# Fitting a helical minibinder to a HicB family protein

The starting design was a helical minibinder of 76 residues, set against a HicB family protein.

Target sequence: MKYKYIVYVDDNFHFQDETERYRVGEFDSCDEALTVCKEIVDEYFERLEKGKSSFKELWDGYMLYGEDPFISTSDPECKFSAWDYAKERCMEFANQERPAD

Starting binder sequence: HKLSPEERERLEKELVESFRGHVEEVRRAMREGKSMAEIRQIEERMKAYLRAALAQDPEFARRFLEQYPLIKLFLQ

All structures and binding outcomes described here were computed rather than measured.

Helix 1 of the binder lay across the target's loops and helices. Its V16 and R20 rested on target F15, R20 also paired with target E20, and F19 met target F13 and L64. Binder H22, V23, V26, R27 and M30 gathered around target Y65, joined by E43 from helix 2. Binder Y68, in a loop, touched target F15, while helix 4 covered target F13, D60 and L64. Below, target residues are always labelled as such; all others belong to the binder.

## Trial 1

F19->Y/R40->K/L73->Q/F74->I pushed predicted binding downward. Y19 kept the phenylalanine's contact with target F13 but lost target L64, and M30 slipped off target Y65. Q73 gained a hydrogen bond to the backbone of target D60, I74 stayed on target L64, and position 40 remained out of contact. The new polar bond may not have repaid the lost packing, though no single change could be blamed. The starting design remained the running best.

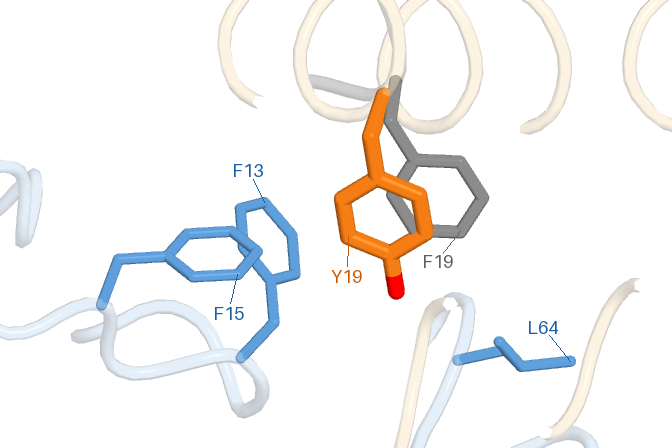
F19->Y beside target F13, F15 and L64, with the old side chain gray, the new one orange and target residues blue. Dashes in these pictures mark polar contacts in a single prediction; the text counts only contacts that most of the models share.

## Trial 2

With E12->R/E24->R/E43->I/F74->L in place, the modelled binder plausibly bound the target better. R24 formed a salt bridge with target E20, putting a complementary charge where a like charge had been. I43 gave up a hydrogen bond to target Y65 but still leaned on it, L74 only grazed target L64 and Y65, and R12 found no steady partner. Charge matching offered a reasonable, though unisolated, explanation. All four changes were carried forward.

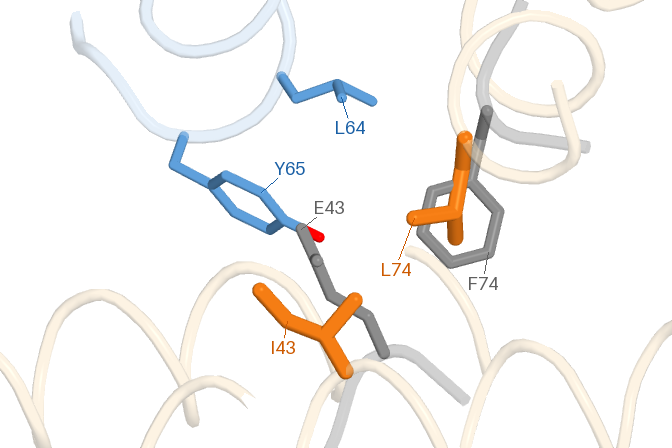
E43->I and F74->L near target L64 and Y65.

## Trial 3

After F19->Y/V26->I, the binder was predicted to bind about as before. Y19 again held target F13 while losing target L64, and the slightly larger I26 sat against target Y65 as valine had. L70 picked up target N12. The interface seemed to tolerate the added hydroxyl and methyl groups without profiting, and neither change was kept.

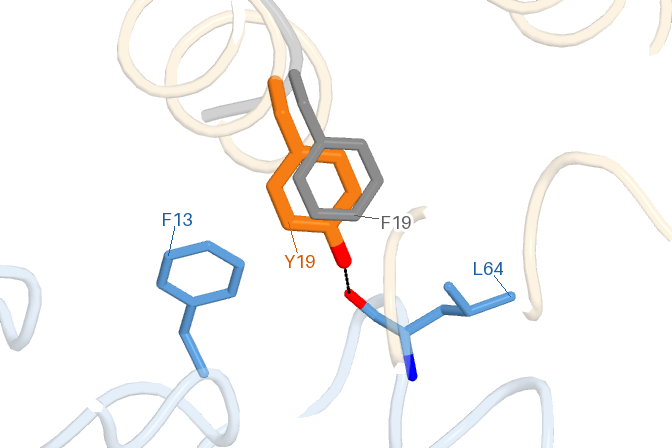
F19->Y with target F13 and L64.

## Trial 4

G33->Y/K34->Q/Q67->Y/P69->M drove predicted binding sharply downward. In the running best, G33 had brushed target R47 and Q67 had hydrogen-bonded to target Q16, while K34 and P69 had no lasting contacts. The variant could not be placed reliably on the target and was dropped. Glycine and proline often shape turns and helix starts, so replacing them may have disturbed the binder's own geometry.

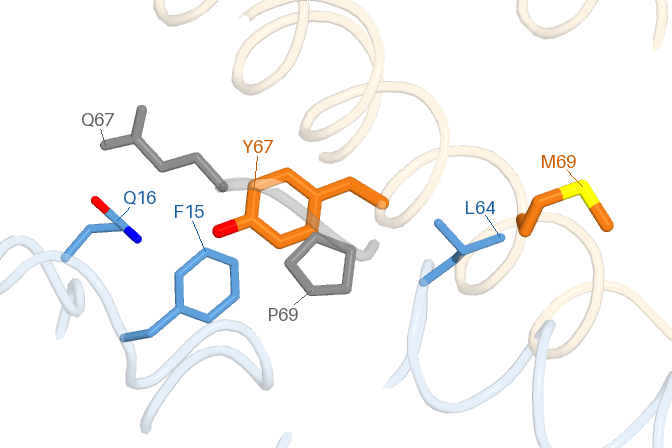
Q67->Y and P69->M, laid onto the earlier pose, with target F15, Q16 and L64.

## Trial 5

With K34->N/P69->Y in place, the binder was expected to bind far worse. Neither original residue had a steady target contact, and no dependable arrangement emerged, so the contacts did not explain the loss. As in trial 4, both K34 and P69 had been replaced. The proline might help position helix 4, but its role could not be separated from the lysine's. Both were retained.

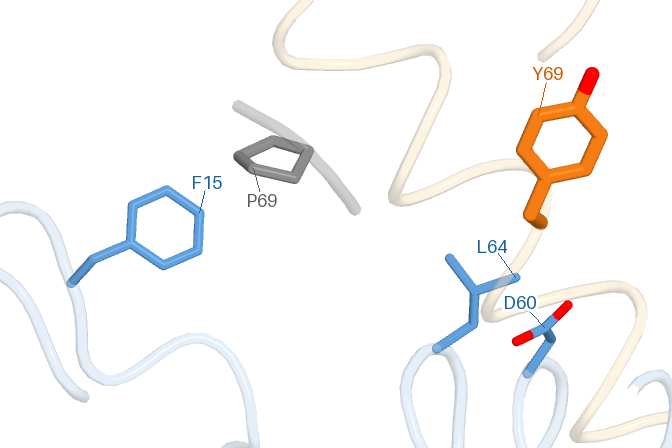
P69->Y, superimposed on the earlier pose, with target F15, D60 and L64.

## Trial 6

After R27->W/Y68->S, the modelled binder likely bound far more loosely. R27 had lain against target Y65 and E67, forming a salt bridge with the latter, and Y68 had touched target F15. Tryptophan could not supply the charge, nor serine the aromatic surface. Either loss might explain why the complex had no well-defined geometry. The running best stood.

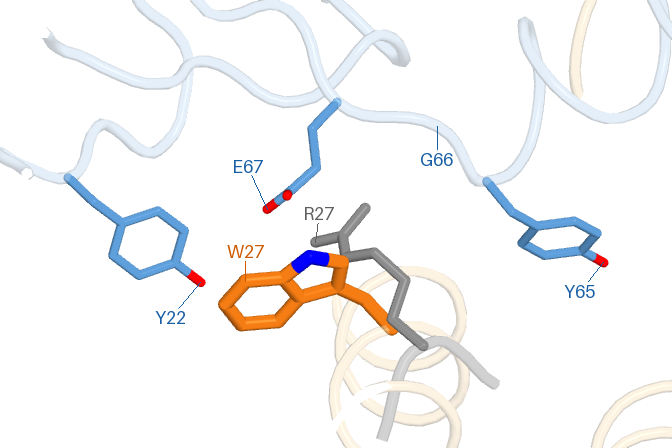
R27->W among target Y22, Y65, G66 and E67.

## Trial 7

F19->Y/H22->N moved predicted binding downward. H22 had both packed against and hydrogen-bonded to target Y65, whereas N22 did neither. Y19 once more lost target L64, and target F13 exchanged its contact with V23 for V16 and Y68. Because Y19 had been tolerated in trial 3, suspicion fell mainly on the loss of the histidine ring. Neither change was adopted.

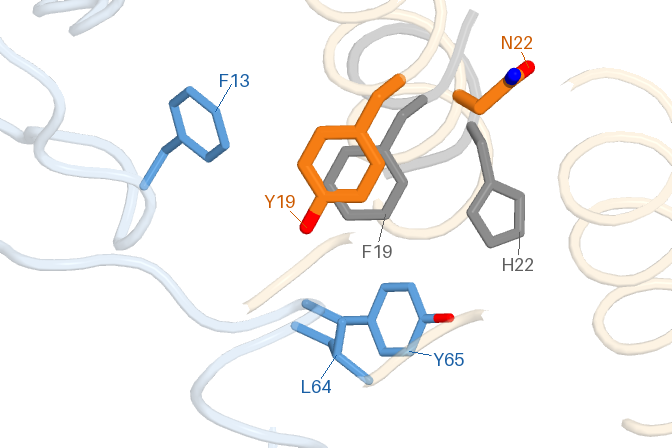
F19->Y and H22->N beside target F13, L64 and Y65.

## Trial 8

With R24->E/P69->Q/L73->K/L74->M in place, computed binding was far worse. The changes removed the arginine paired with target E20, replaced the proline of helix 4, and put a charge where L73 had covered target D60 and L64. L74 had made only glancing contacts. With several possible causes and no trustworthy bound structure, the damage could not be apportioned, and the variant was set aside.

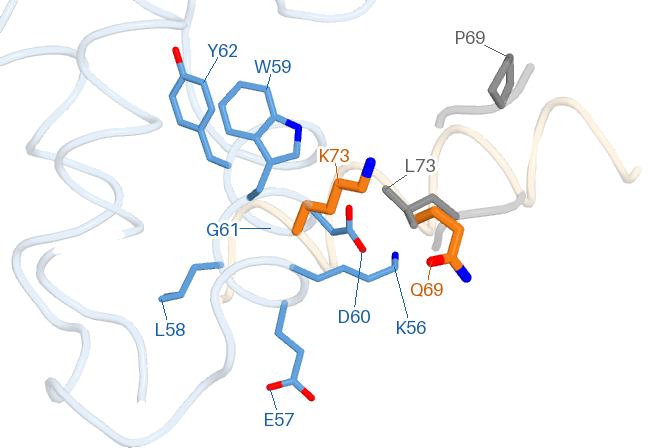
L73->K and P69->Q, laid onto the earlier pose, alongside target residues K56 through Y62.

## Trial 9

After I43->E/L74->F, the modelled binder likely bound as before. These reversions restored the hydrogen bond from E43 to target Y65 and the packing of F74 on target L64. M30 regained target Y65, but H22 stopped packing there, and F19 and L73 lost target L64. The even result suggested that the gain in trial 2 owed more to its new arginines. The running best kept I43 and L74.

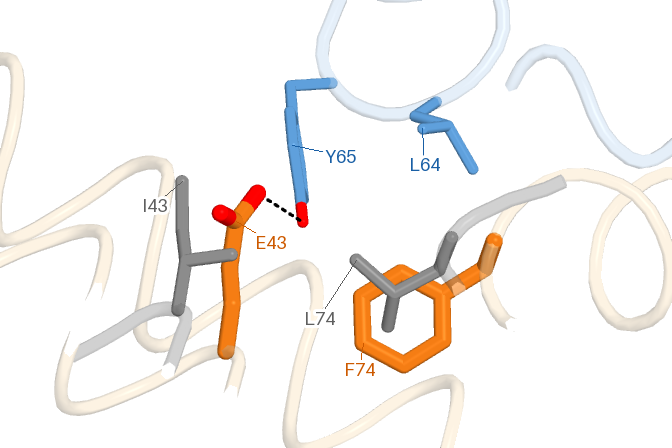
L74->F and I43->E with target L64 and Y65.

## Trial 10

A55->S/Q67->E left predicted binding essentially where it was. Position 55 made no steady contact in either form. E67 lost the glutamine's hydrogen bond to target Q16, while K34 gained a backbone hydrogen bond to target R47. The bond to target Q16 therefore looked dispensable, or at least easily offset. The changes were not carried forward.

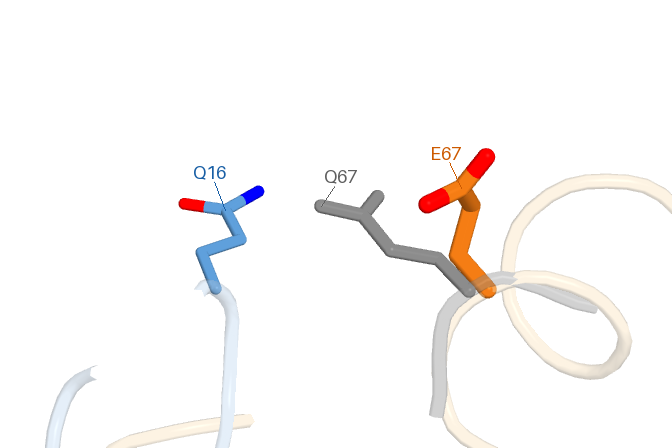
Q67->E near target Q16.

## Trial 11

With I43->F/L73->F in place, the binder was predicted to bind far worse. I43 had rested on target Y65, and L73 on target D60 and L64. Phenylalanine preserved their nonpolar character but added broad, rigid rings, which may have crowded one or both sites. No convincing placement was available to confirm this, and the running best was unchanged.

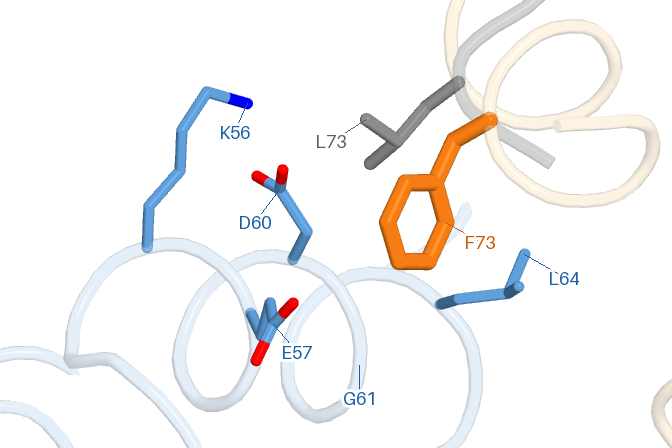
L73->F beside target K56, E57, D60, G61 and L64.

## Trial 12

After M36->E/L70->I, the modelled binder likely bound tighter. L70 had touched target F13 and M63; I70 kept both and reached target F15 and L64 too, although R20 lost target F13 and L73 lost target L64. Branching nearer the backbone apparently suited this hydrophobic patch. E36 only skimmed target R47, though their opposite charges may also have helped. Both changes entered the running best.

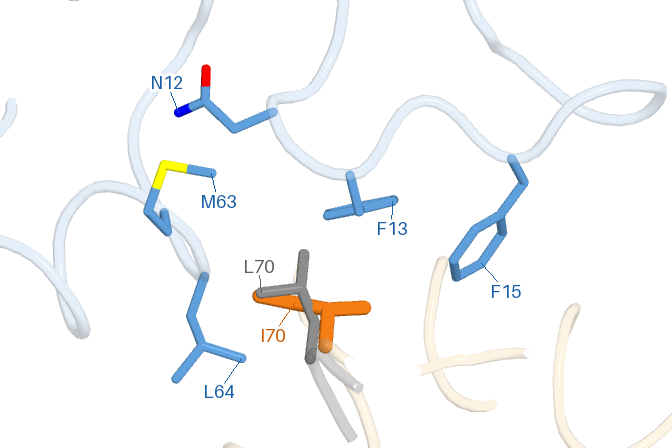
L70->I among target N12, F13, F15, M63 and L64.

## Trial 13

H22->D/V23->S/R24->P/M30->E sent predicted binding steeply downward. H22 and V23 had held target Y65, V23 also met target F13, R24 paired with target E20, and M30 lay on target Y44 and R47. Polar replacements probably stripped away much of this packing, while proline removed a charge and may have distorted helix 1. The variant found no reliable position and was discarded.

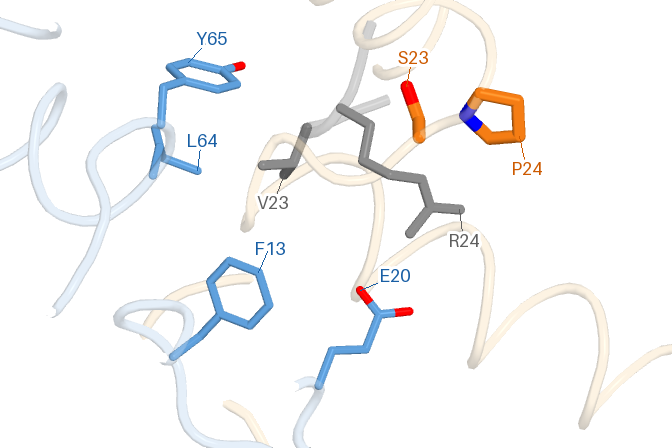
V23->S and R24->P, superimposed on the earlier pose, with target F13, E20, L64 and Y65.

## Trial 14

With R27->H/R31->L/I71->F/L73->M in place, expected binding was far worse. R27 had hydrogen-bonded to the backbone of target Y65 and G66 and paired with target E67, a network that the shorter, mostly neutral histidine seemed unlikely to reproduce. However, R31 had touched target E43, L73 target D60, and I71 lightly target F15, so other causes remained open. The bound geometry was uncertain, and the running best stayed.

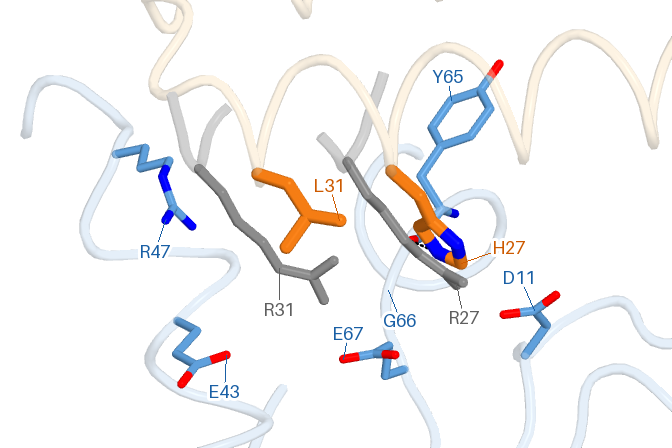
R27->H and R31->L with target D11, E43, R47, Y65, G66 and E67.

## Trial 15

After R27->M/R31->Y, the binder was predicted to bind far more loosely. Methionine offered length but neither charge for target E67 nor hydrogen-bond donors for the target backbone, and Y31 removed a positive charge beside target E43. No credible complex resulted, and both arginines were kept. Every replacement of R27 had fared similarly, suggesting an anchoring role, although none was tested alone.

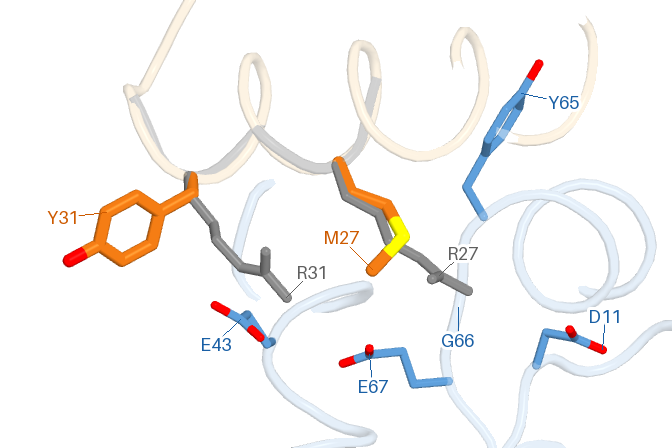
R27->M and R31->Y, laid onto the earlier pose, near target D11, E43, Y65, G66 and E67.

## Trial 16

R12->E/E32->Q pushed predicted binding upward. R12 had by then formed a salt bridge with target E18, which the return to glutamate removed, and position 32 had no steady contact either way. Elsewhere, R27 took over the salt bridge to target D11 from R20 and stopped packing on target Y65, while L74 settled against target L64. The direct contacts did not explain the gain, though these shifts may have contributed. The variant became the running best.

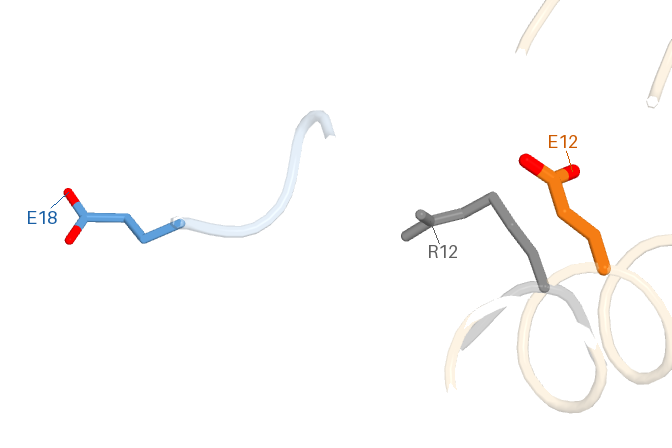
R12->E near target E18.

## Trial 17

With V23->R/I70->Q in place, the modelled binder plausibly bound far worse. R23 gained a salt bridge with target D11 and hydrogen bonds to the backbone of target M63 and L64, and Q70 bonded to the backbone of target N12 and M63. Yet position 70 now packed only against target F13, and V16, F19 and R20 all lost target F15. The new bonds apparently could not pay for burying polar groups and loosening the hydrophobic cluster. Neither change was kept.

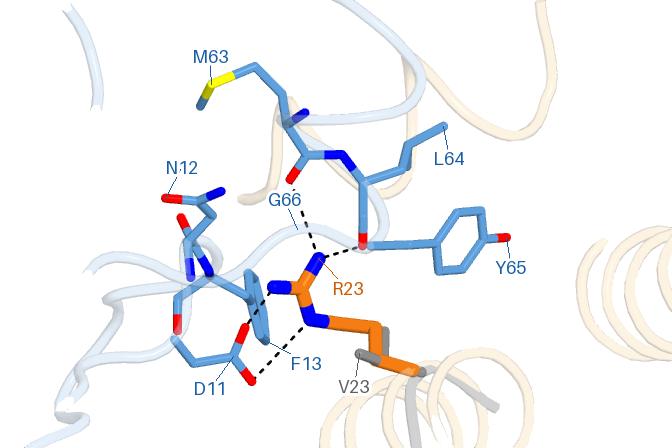
V23->R among target D11, N12, F13, M63, L64, Y65 and G66.

## Trial 18

After R20->K/L73->Y, the binder was expected to bind more loosely. K20 stayed on target F15 and added a salt bridge with target E18. Y73 covered target D60 and L64, but L74 lost its hold on the latter. The larger ring may have displaced its neighbour, although the contacts gave no clear explanation. The running best stood.

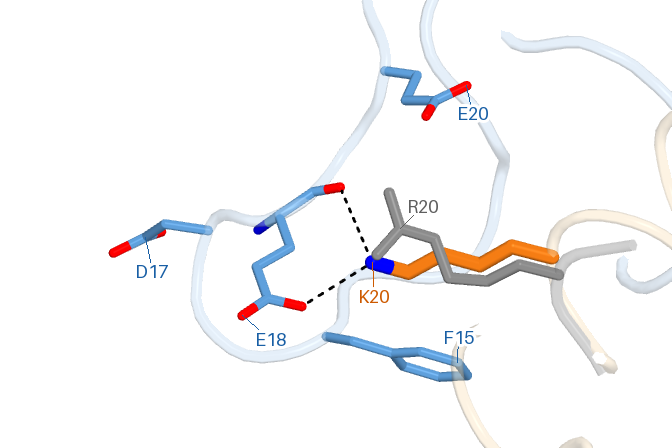
R20->K with target F15, D17, E18 and E20.

## Trial 19

L73->K/L74->I moved predicted binding downward. K73 formed a salt bridge with target D60 and touched target L64, where I74 also stayed. R31 gained a salt bridge to target E67, and K34 a backbone hydrogen bond to target R47. These additions did not explain the decline, which perhaps reflected the cost of desolvating lysine or a poorer fit of isoleucine in the helix. Both leucines were retained.

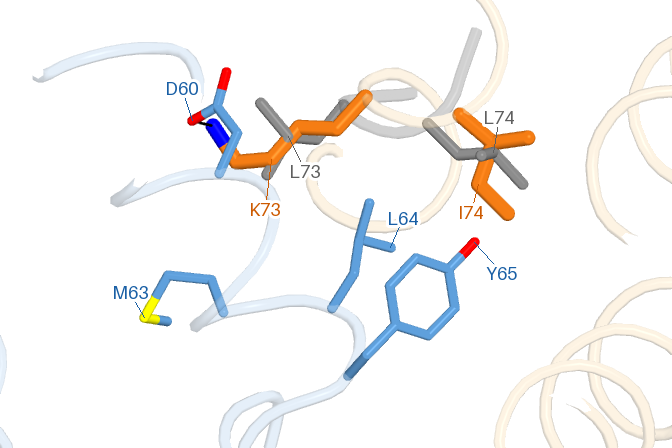
L73->K and L74->I beside target D60, M63, L64 and Y65.

## The final design

The best design overall came from trial 16 and was predicted to bind far better than the start, with a confidently modelled interface. It carried E24->R/E32->Q/M36->E/E43->I/L70->I/F74->L, position 12 having returned to glutamate.

Final binder sequence: HKLSPEERERLEKELVESFRGHVREVRRAMRQGKSEAEIRQIIERMKAYLRAALAQDPEFARRFLEQYPIIKLLLQ

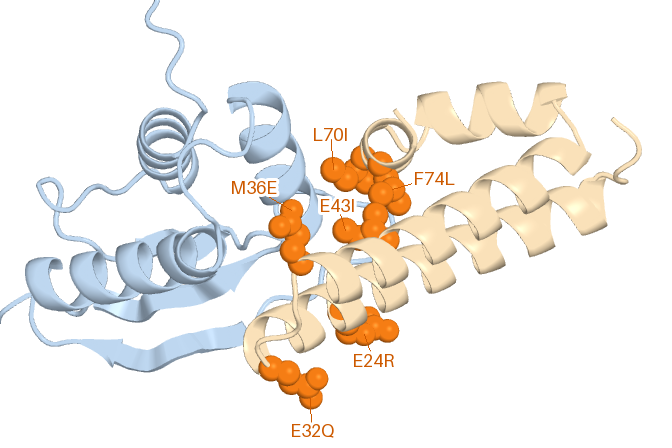
The final complex, with the target pale blue, the binder pale orange and side chains that differ from the start as orange spheres.

## What the target asked of a binder

The predictions favored a nonpolar cover over target F13, F15, M63 and L64, supplied by V16, F19, V23, Y68, I70 and L74, with leucine at 73 alongside. Around target Y65 they favored a hydrogen-bonding ring at 22 and aliphatic side chains at 23, 26 and 30. Positions 43 and 74 did about equally well as isoleucine with leucine or glutamate with phenylalanine.

Arginine was favored at 24, facing target E20, and at 27, reaching target D11 and the backbone of target Y65 and G66. Extra salt bridges elsewhere were no guarantee of better predicted binding.

The predictions disfavored variants with polar residues at 23 and 70, aromatic or charged residues at 73, or replacements for H22, R27 or P69. Since the changes always came in groups, each of these preferences remained an inference.